Side-chain preferences of a minibinder against a fimbrial protein

The target is a fimbrial protein from Enterobacterales, with the sequence: MKCMQLAALAILFSSPVGFAADQGHGRVTMNGSIIDSACALDTESRYQTIDMLTQPASEIISEGFGHSRPFTLHLINCQLQQADNPTESWQHFAITFDGIKSSTGFGINGDAEGIALQIRDANGNIAEPGMSMPVSDLTAGEMSLNYTMRLVGNGENLKSGSYHSAIRYKLDYY

The starting design is a minibinder of 65 residues: SQYGYIPVYAYMYLDDDDDDDDDDDDDDDRERRRERYREKQREAREEFEKEFRKEMEEWEREERQ

Predicted structure:
């Protein structure tokens, strides 16, 4: 029977501590503390409503797409040196837009039918829901990521009405 | 990972809703049609914002895990 081993282990438990740095889940940094992200998102980029305005279906029928609306995501306080490993640097990022899948882009809900939303980056790459876009280089300081959004036909008959879509994006840094 | 949210909304109309000749309509009739479209868009936005807030709360819970 091993009766005397309990007391010796209690002394080794006296150093629990220092897990605070492992708990970060955003770039809330004060003076450049450790995070999983090289940049912060500007407040307006964190939640950015896009009003596509009222558009005629006739443009989609005749050209296959509607009027493009630009939008920009602002990355701020980009710091390329990794704080948990200072000899390494962040070099790249990738963005993934996610939402309802449709054959020609992001699906919609509402009364309108026959359309989807297409997101395109500044290089002309088309976002696919849930698929990472091509990797891009990071720059220290501030970055503006420029996109356009437009209606596209989805191959079904068009029906007029209101529409909406919830789109989330994810930024990963390397 | 780092996340952001883009609620999107608007209104699409068919040509038979707007196939009148502009030269035949007076300015008041065109303005009334535009105001009706804006009101419908405003109503749709209000309903969507409630639904979007619920979706965003669900995503934020998933992101914290």
């Amino acid at each position: 029977m091993k009766c005397m081993q309990l007391a010796a282990l209690a002394i080794l438990f006296s150093s629990p501590v220092g897990f605070a740095a492992d708990q970060g889940h955003g770039r809330v940094t004060m003076n450049g503390s450790i995070i999983d992200s090289a940049c912060a998102l500007d407040t307006e980029s964190r939640y950015q409503t896009i009003d596509m305005l009222t558009q005629p279906a006739s443009e989609i029928i005749s050209e296959g797409f509607g009027h493009s609306r630009p939008f920009t995501l602002h990355l701020i306080n980009c710091q390329l040196q990794q704080a948990d490993n200072p000899t390494e640097s962040w070099q790249h990022f990738a963005i993934t837009f996610d939402g309802i899948k449709s054959s020609t882009g992001f699906g919609i809900n509402g009364d309108a039918e026959g359309i989807a939303l297409q997101i395109r980056d500044a290089n002309g790459n088309i976002a696919e829901p849930g698929m990472s876009m091509p990797v891009s280089d990071l720059t220290a300081g501030e970055m503006s990521l420029n996109y356009t959004m437009r209606l596209v036909g989805n191959g079904e008959n068009l029906k007029s009405g209101s529409y909406h879509s919830a789109i989330r994006y994810k930024l990963d840094y390397y | 990972s780092q996340y952001g949210y883009i609620p999107v909304y608007a209104y699409m109309y068919l040509d038979d809703d707007d196939d009148d000749d502009d030269d035949d309509d007076d300015d008041d009739d065109r303005e009334r049609r535009r105001e009706r479209y804006r009101e419908k868009q405003r109503e749709a936005r209000e309903e969507f914002e409630k639904e979007f807030r619920k979706e965003m709360e669900e995503w934020e819970r998933e992101e914290r895990q």

All structures described here are computed, and every effect is an estimate made at the modelled interface rather than a measurement.

The first candidate carries Y9V, in the binder's strand, and computed binding stays about the same. The tyrosine lies against target T49, D51 and H164, whereas valine touches only D51. Backbone hydrogen bonds to target I50 and M52 survive, which may be enough in this setting. The starting design remains the current lead.

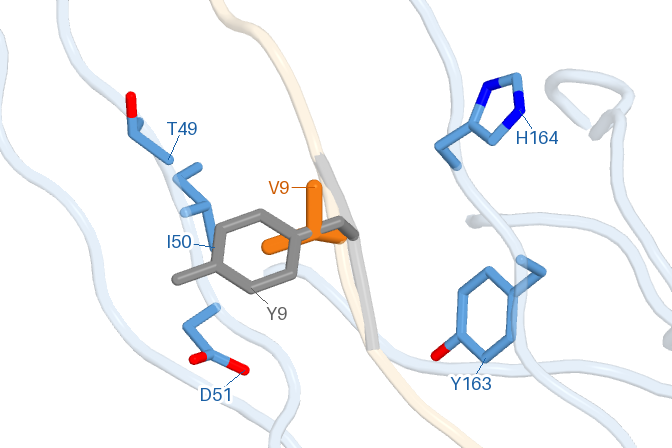
Binder Y9V beside target T49, D51 and H164, with the old side chain in gray, the new one in orange and target residues in blue. These views use one predicted model apiece and draw its polar contacts as dashes; some don't hold up in repeat predictions, and the text doesn't count them.

Y13Q, in the loop just beyond the binder's strand, is predicted to be tolerated. Tyrosine covers target T54, Q55 and P56, while glutamine reaches only T54 and gives up a backbone hydrogen bond to target A57. The contacts do not explain why these losses cost so little, and the substitution is not retained.

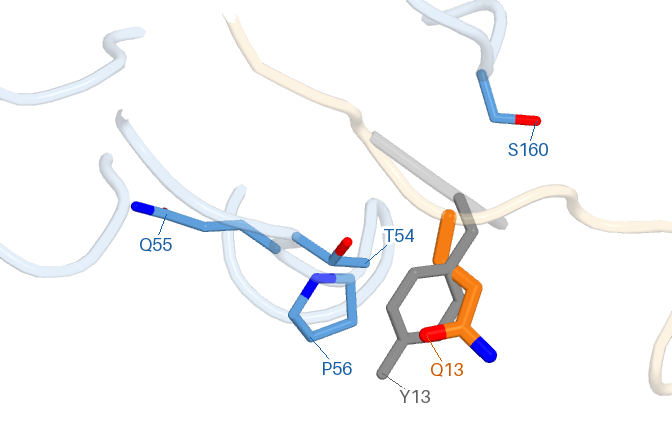
Binder Y13Q with target T54, Q55 and P56.

With F48A and E49Y together in the binder's helix, computed binding goes up. Phenylalanine 48 rests on target H164 and S165, and alanine keeps only H164; neither residue at position 49 makes a lasting target contact. Elsewhere, binder Y5, V8 and E51 gain contacts with target Y47, M52 and H164, respectively. Removing the bulky ring may let the helix and strand settle better, but neither substitution can be credited alone. Both enter the current lead.

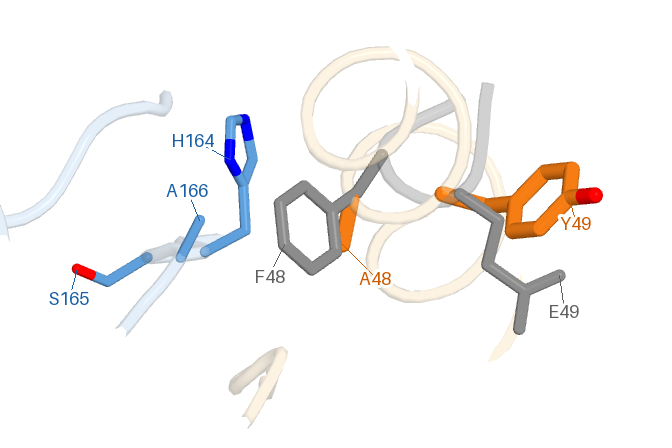
Binder F48A and E49Y with target H164, S165 and A166.

Combining Q2W at the start of the strand with W59Y in the helix is predicted to be damaging. Glutamine 2 hydrogen bonds to target C39, L171 and Y173 and touches L41, whereas tryptophan lies by target T96, D98 and R168 to K170. Binder Y3 moves against target L41 and L171, suggesting that the end of the strand slips out of register. At position 59, the smaller ring keeps target R168 but loses A166 and I167. Either change could be responsible, and both are dropped.

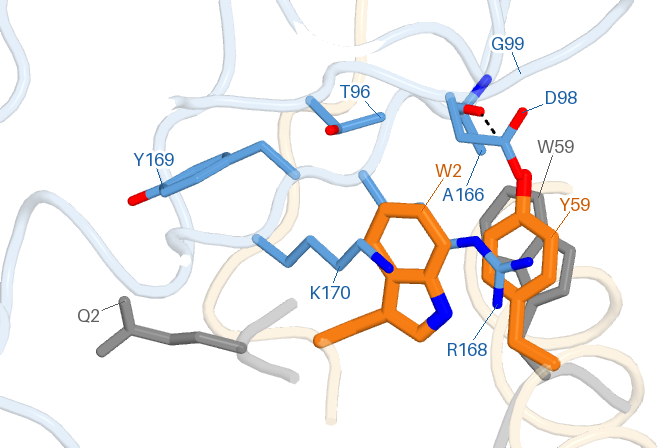
Binder Q2W and W59Y with target T96, D98, A166 and R168, the old binder superimposed on the new pose.

The next candidate pairs I6Y with Y9L, both in the strand, and computed binding goes down sharply. Isoleucine 6 sits among target I50, F71, F97 and Y169. Tyrosine keeps these neighbours and adds Q48 and I167, but its bulk and hydroxyl may suit this hydrophobic pocket poorly. Leucine 9 meanwhile loses contact with target H164 and the hydrogen bond that Y9 now makes to target D51. The two effects cannot be separated, and the current lead stands.

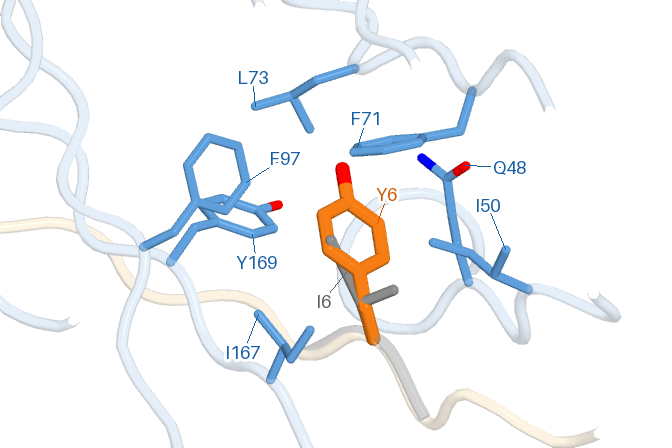
Binder I6Y among target I50, F71, F97 and Y169.

For the loop substitution Y13L, computed binding goes down. Leucine preserves the backbone hydrogen bonds to target Q55 and A57, but its side chain meets only T54, leaving Q55 and P56. Binder Y9 and Q41 also lose their hydrogen bonds to target D51. Hydrophobicity alone seems not to replace the tyrosine, which stays.

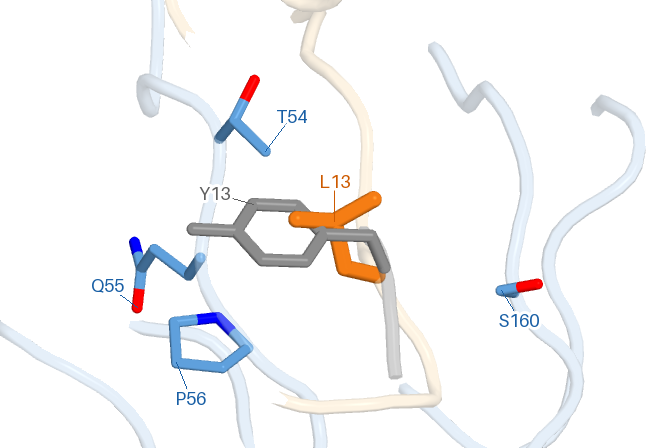
Binder Y13L next to target T54, Q55 and P56.

Y9R and M12A, made together in the strand, are predicted to be strongly damaging. Arginine forms a salt bridge with target D51 but gives up the ring's contacts with T49 and H164. Methionine 12 reaches target A57 and I115, whereas alanine hardly meets the target at all. The new charge pair apparently cannot make up for the lost packing, although the share of each substitution is unknown. Neither is kept.

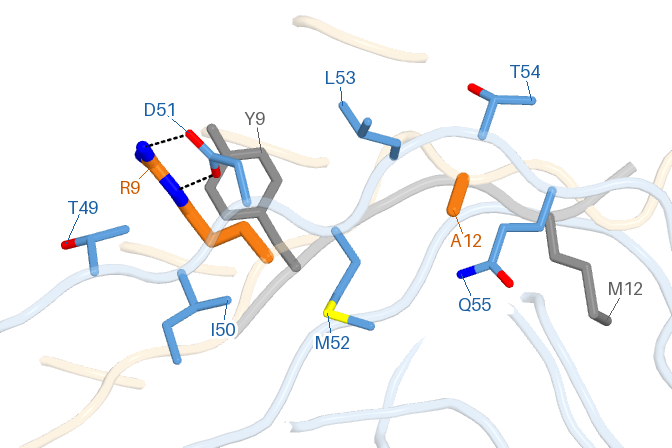
Binder Y9R and M12A along the target segment from T49 to Q55.

When Q2V is made alone, computed binding goes up. Valine retains the contact with target L41 and the backbone pairing with L171, while shedding glutamine's hydrogen bonds to target C39 and Y173. Since no contact is gained, a plausible reason is that a compact, beta-branched side chain favors the strand conformation and suits the neighbouring leucine. Q2V joins the current lead.

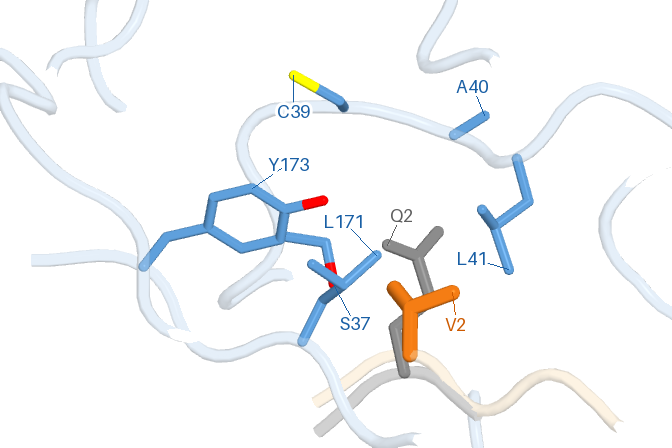
Binder Q2V with target C39, L41, L171 and Y173.

P7I, in the middle of the strand, is predicted to be advantageous. Both residues touch target T49 and pair with the backbone of I50, but isoleucine adds a backbone hydrogen bond to target Q48. Proline has no amide hydrogen to donate, so replacing it probably fills a gap in the pairing between the strands. This candidate becomes the current lead.

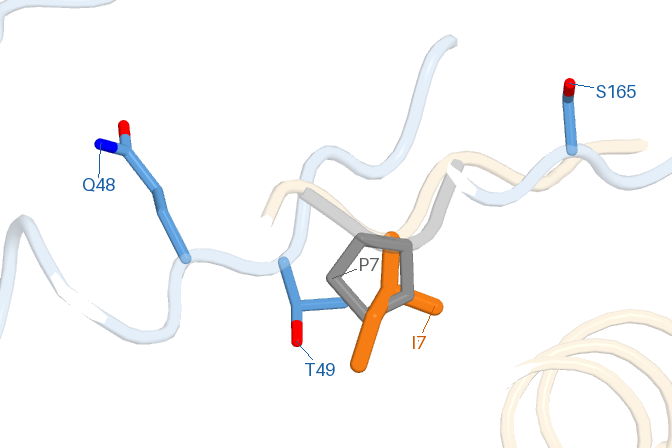
Binder P7I with target Q48, T49 and S165.

Next come M12L and Y13Q, where the strand meets the loop, and computed binding goes down. Leucine keeps methionine's contacts with target A57 and I115 and adds A112 and Y163. Glutamine holds its backbone hydrogen bonds but no longer covers target T54, Q55 and P56, and binder Y9 loses its hydrogen bond to target D51. The pair is discarded without showing how leucine would fare alone.

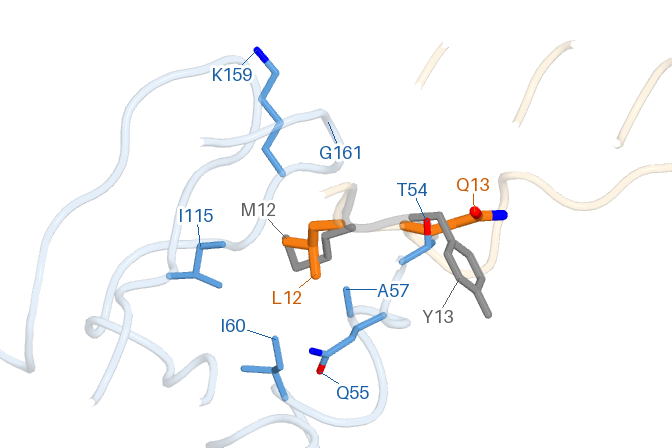
Binder M12L and Y13Q with target T54, Q55, A57 and I115.

Further along the loop, D15F leaves computed binding essentially unchanged. Aspartate hydrogen bonds to target S58, while phenylalanine finds no stable partner. That bond may be worth little, or may be offset by a new one between binder Q41 and target T54. The current lead keeps its aspartate.

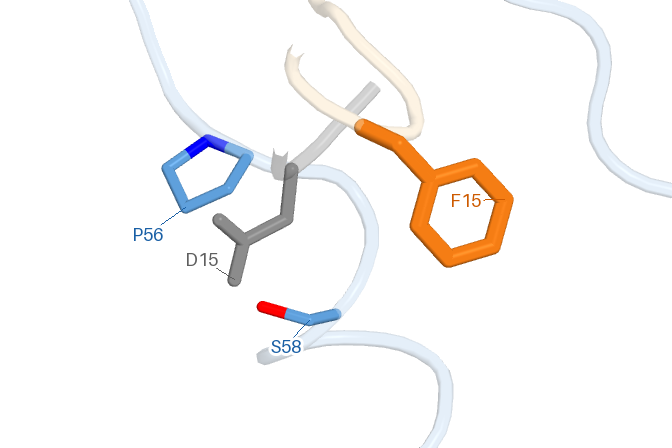
Binder D15F with target P56 and S58.

The adjacent substitution L14F is predicted to be tolerated. Leucine touches only target S160, and phenylalanine extends to A57, L158 and K159 as well. The wider footprint brings no clear benefit, perhaps because a loop at the edge of the site holds the ring loosely. It is not carried forward.

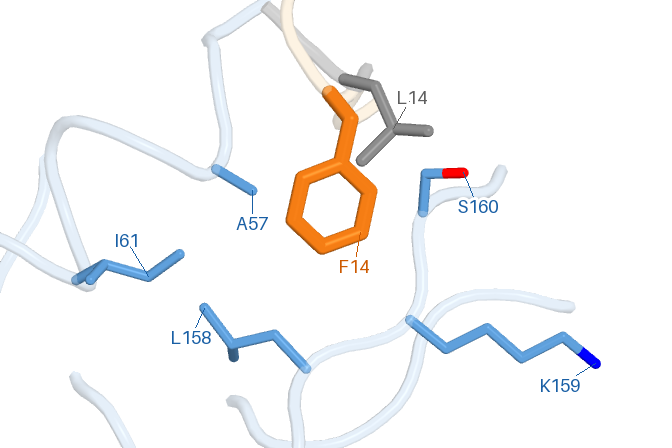
Binder L14F against target A57, L158, K159 and S160.

Y9V is now made on the current lead, and this time computed binding goes down. Here the tyrosine contacts target T49, I50, D51 and H164 and hydrogen bonds to D51; valine keeps only the backbone pairing and a contact with D51. Binder I6 and V8 also lose touch with target F97 and M52, respectively. The tyrosine does more here than in the starting design, which may explain the different outcome, and it is retained.

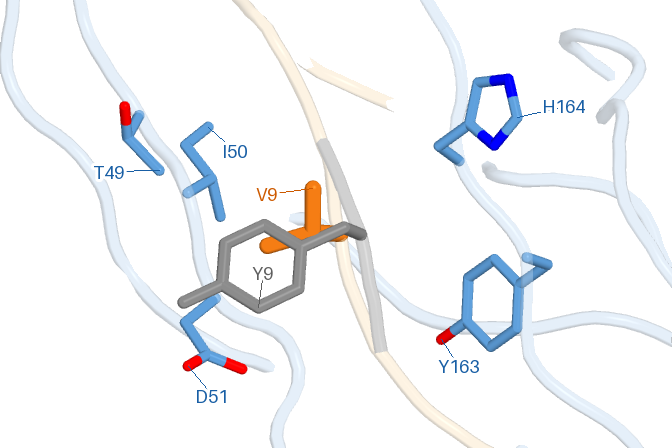
Binder Y9V with target T49, I50, D51 and H164.

A candidate with V8A in the strand and E51K in the helix shows little change in computed binding. Alanine still touches target M149 but falls short of valine's other partners, M52 and L117. Lysine stays against target H164 without glutamate's hydrogen bonds to N109 and H164. New contacts from binder I7 to target S165 and A166 may compensate, or the substitutions may offset each other. Neither is adopted.

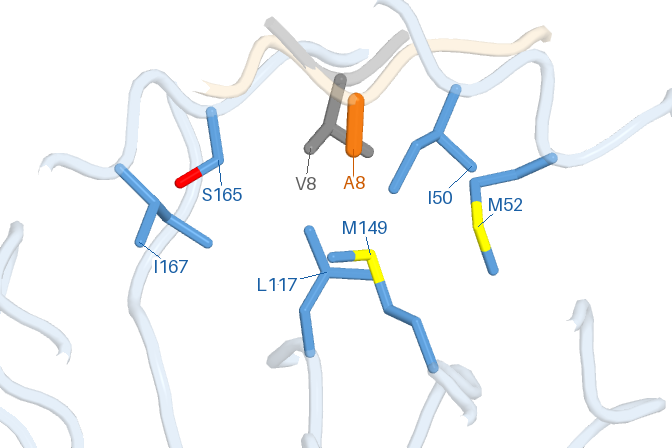
Binder V8A among target M52, L117 and M149.

Y13Q, repeated alone on the current lead, is predicted to be damaging. The backbone hydrogen bonds to target Q55 and A57 persist, but the side chain leaves T54, Q55 and P56, and binder Y37 also parts from target T54. Glutamine is tolerated in the starting design, so the value of the ring appears to depend on the rest of the binder. Tyrosine remains in place.

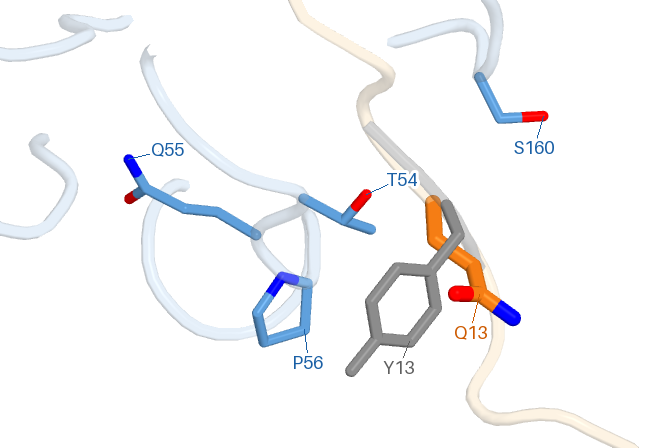
Binder Y13Q beside target T54, Q55, P56 and S160.

With the conservative strand substitutions Y5F and I6V, computed binding goes down steeply. Phenylalanine reproduces tyrosine's contacts with target Y47 and R168, along with its backbone pairing. Valine keeps target I50 and Y169 but no longer reaches F71 and F97. An underfilled pocket is thus the likelier cause, although the missing hydroxyl at position 5 cannot be excluded. Both are rejected.

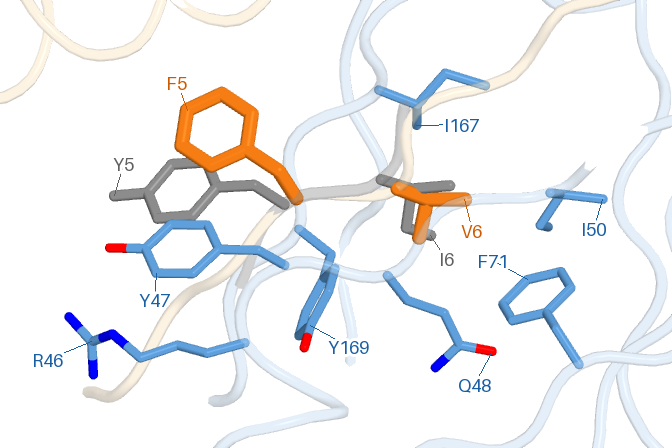
Binder Y5F and I6V with target Y47, I50, F71 and Y169.

In the helix, E55D is predicted to be neutral. Glutamate and aspartate each merely graze target A166, so shortening the side chain while keeping its charge probably disturbs little. The current lead is unchanged.

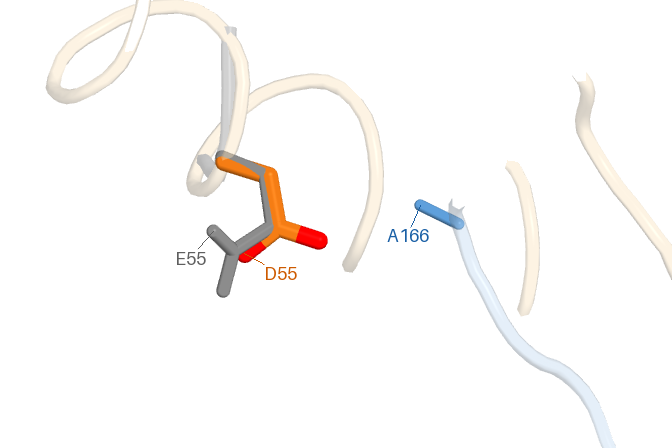
Binder E55D near target A166.

M12E, at the end of the strand, is predicted to be damaging. Glutamate loses methionine's contacts with target A57 and I115 and the backbone hydrogen bond to G161, and binder Y11 comes unpaired from target Q55. Burying a charge among nonpolar groups is costly, which may be why this end of the strand loosens. Methionine is kept.

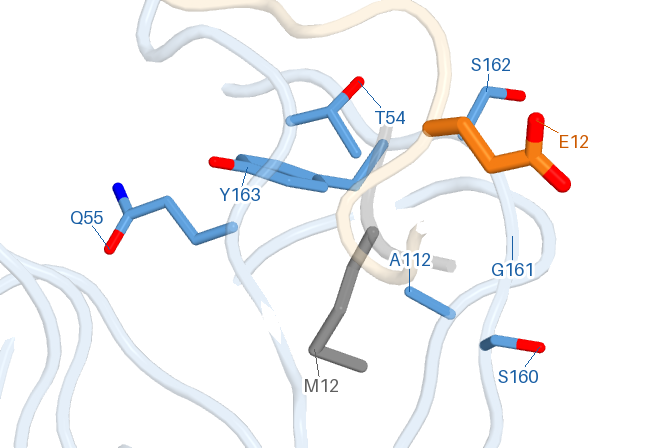
Binder M12E with target T54, Q55, G161 and S162.

The best design overall carries Q2V, P7I, F48A and E49Y. Its computed binding is far above that of the starting design, and its interface is predicted with confidence. Its sequence is: SVYGYIIVYAYMYLDDDDDDDDDDDDDDDRERRRERYREKQREAREEAYKEFRKEMEEWEREERQ

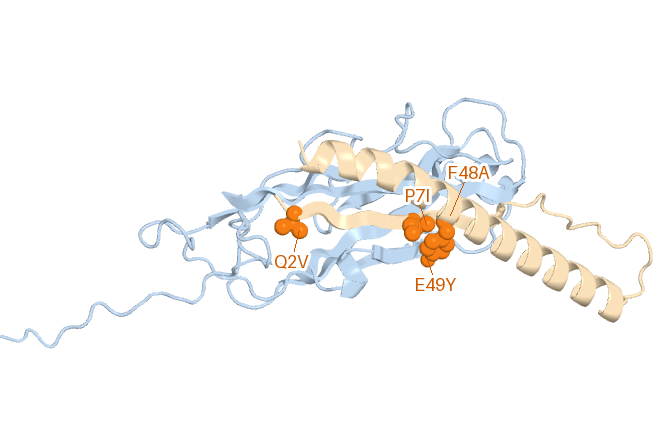
The whole final complex, with the target in pale blue, the binder in pale orange and side chains that differ from the start as orange spheres.

Taken together, the predictions favor a binder whose residues 2 to 12 form a continuous strand, paired with target R46 to Q55 on one side and G161 to L171 on the other. Position 2 does best, among the residues tried, with a compact valine, and position 7 with isoleucine, whose backbone can donate a hydrogen bond. Position 6 appears to need a nonpolar side chain of isoleucine's size to reach target F71 and F97, although both alternatives come with a second substitution. Position 12 favors a hydrophobic side chain long enough to meet target A57 and I115. In the improved designs, tyrosine is preferred at position 9, by target D51 and H164, and at position 13, over target T54 to P56. On the helix, the predictions favor A48 and Y49 as a pair, with binder W59 left against target A166 to R168.

The models argue against proline in the middle of the strand and a negative charge at position 12. Less directly, since the evidence comes from paired substitutions, they also disfavor a bulky ring at position 2, a larger or smaller residue at position 6 and alanine at position 12. Adding phenylalanine at position 14 or 15, or shortening the acid at position 55, brings no predicted gain.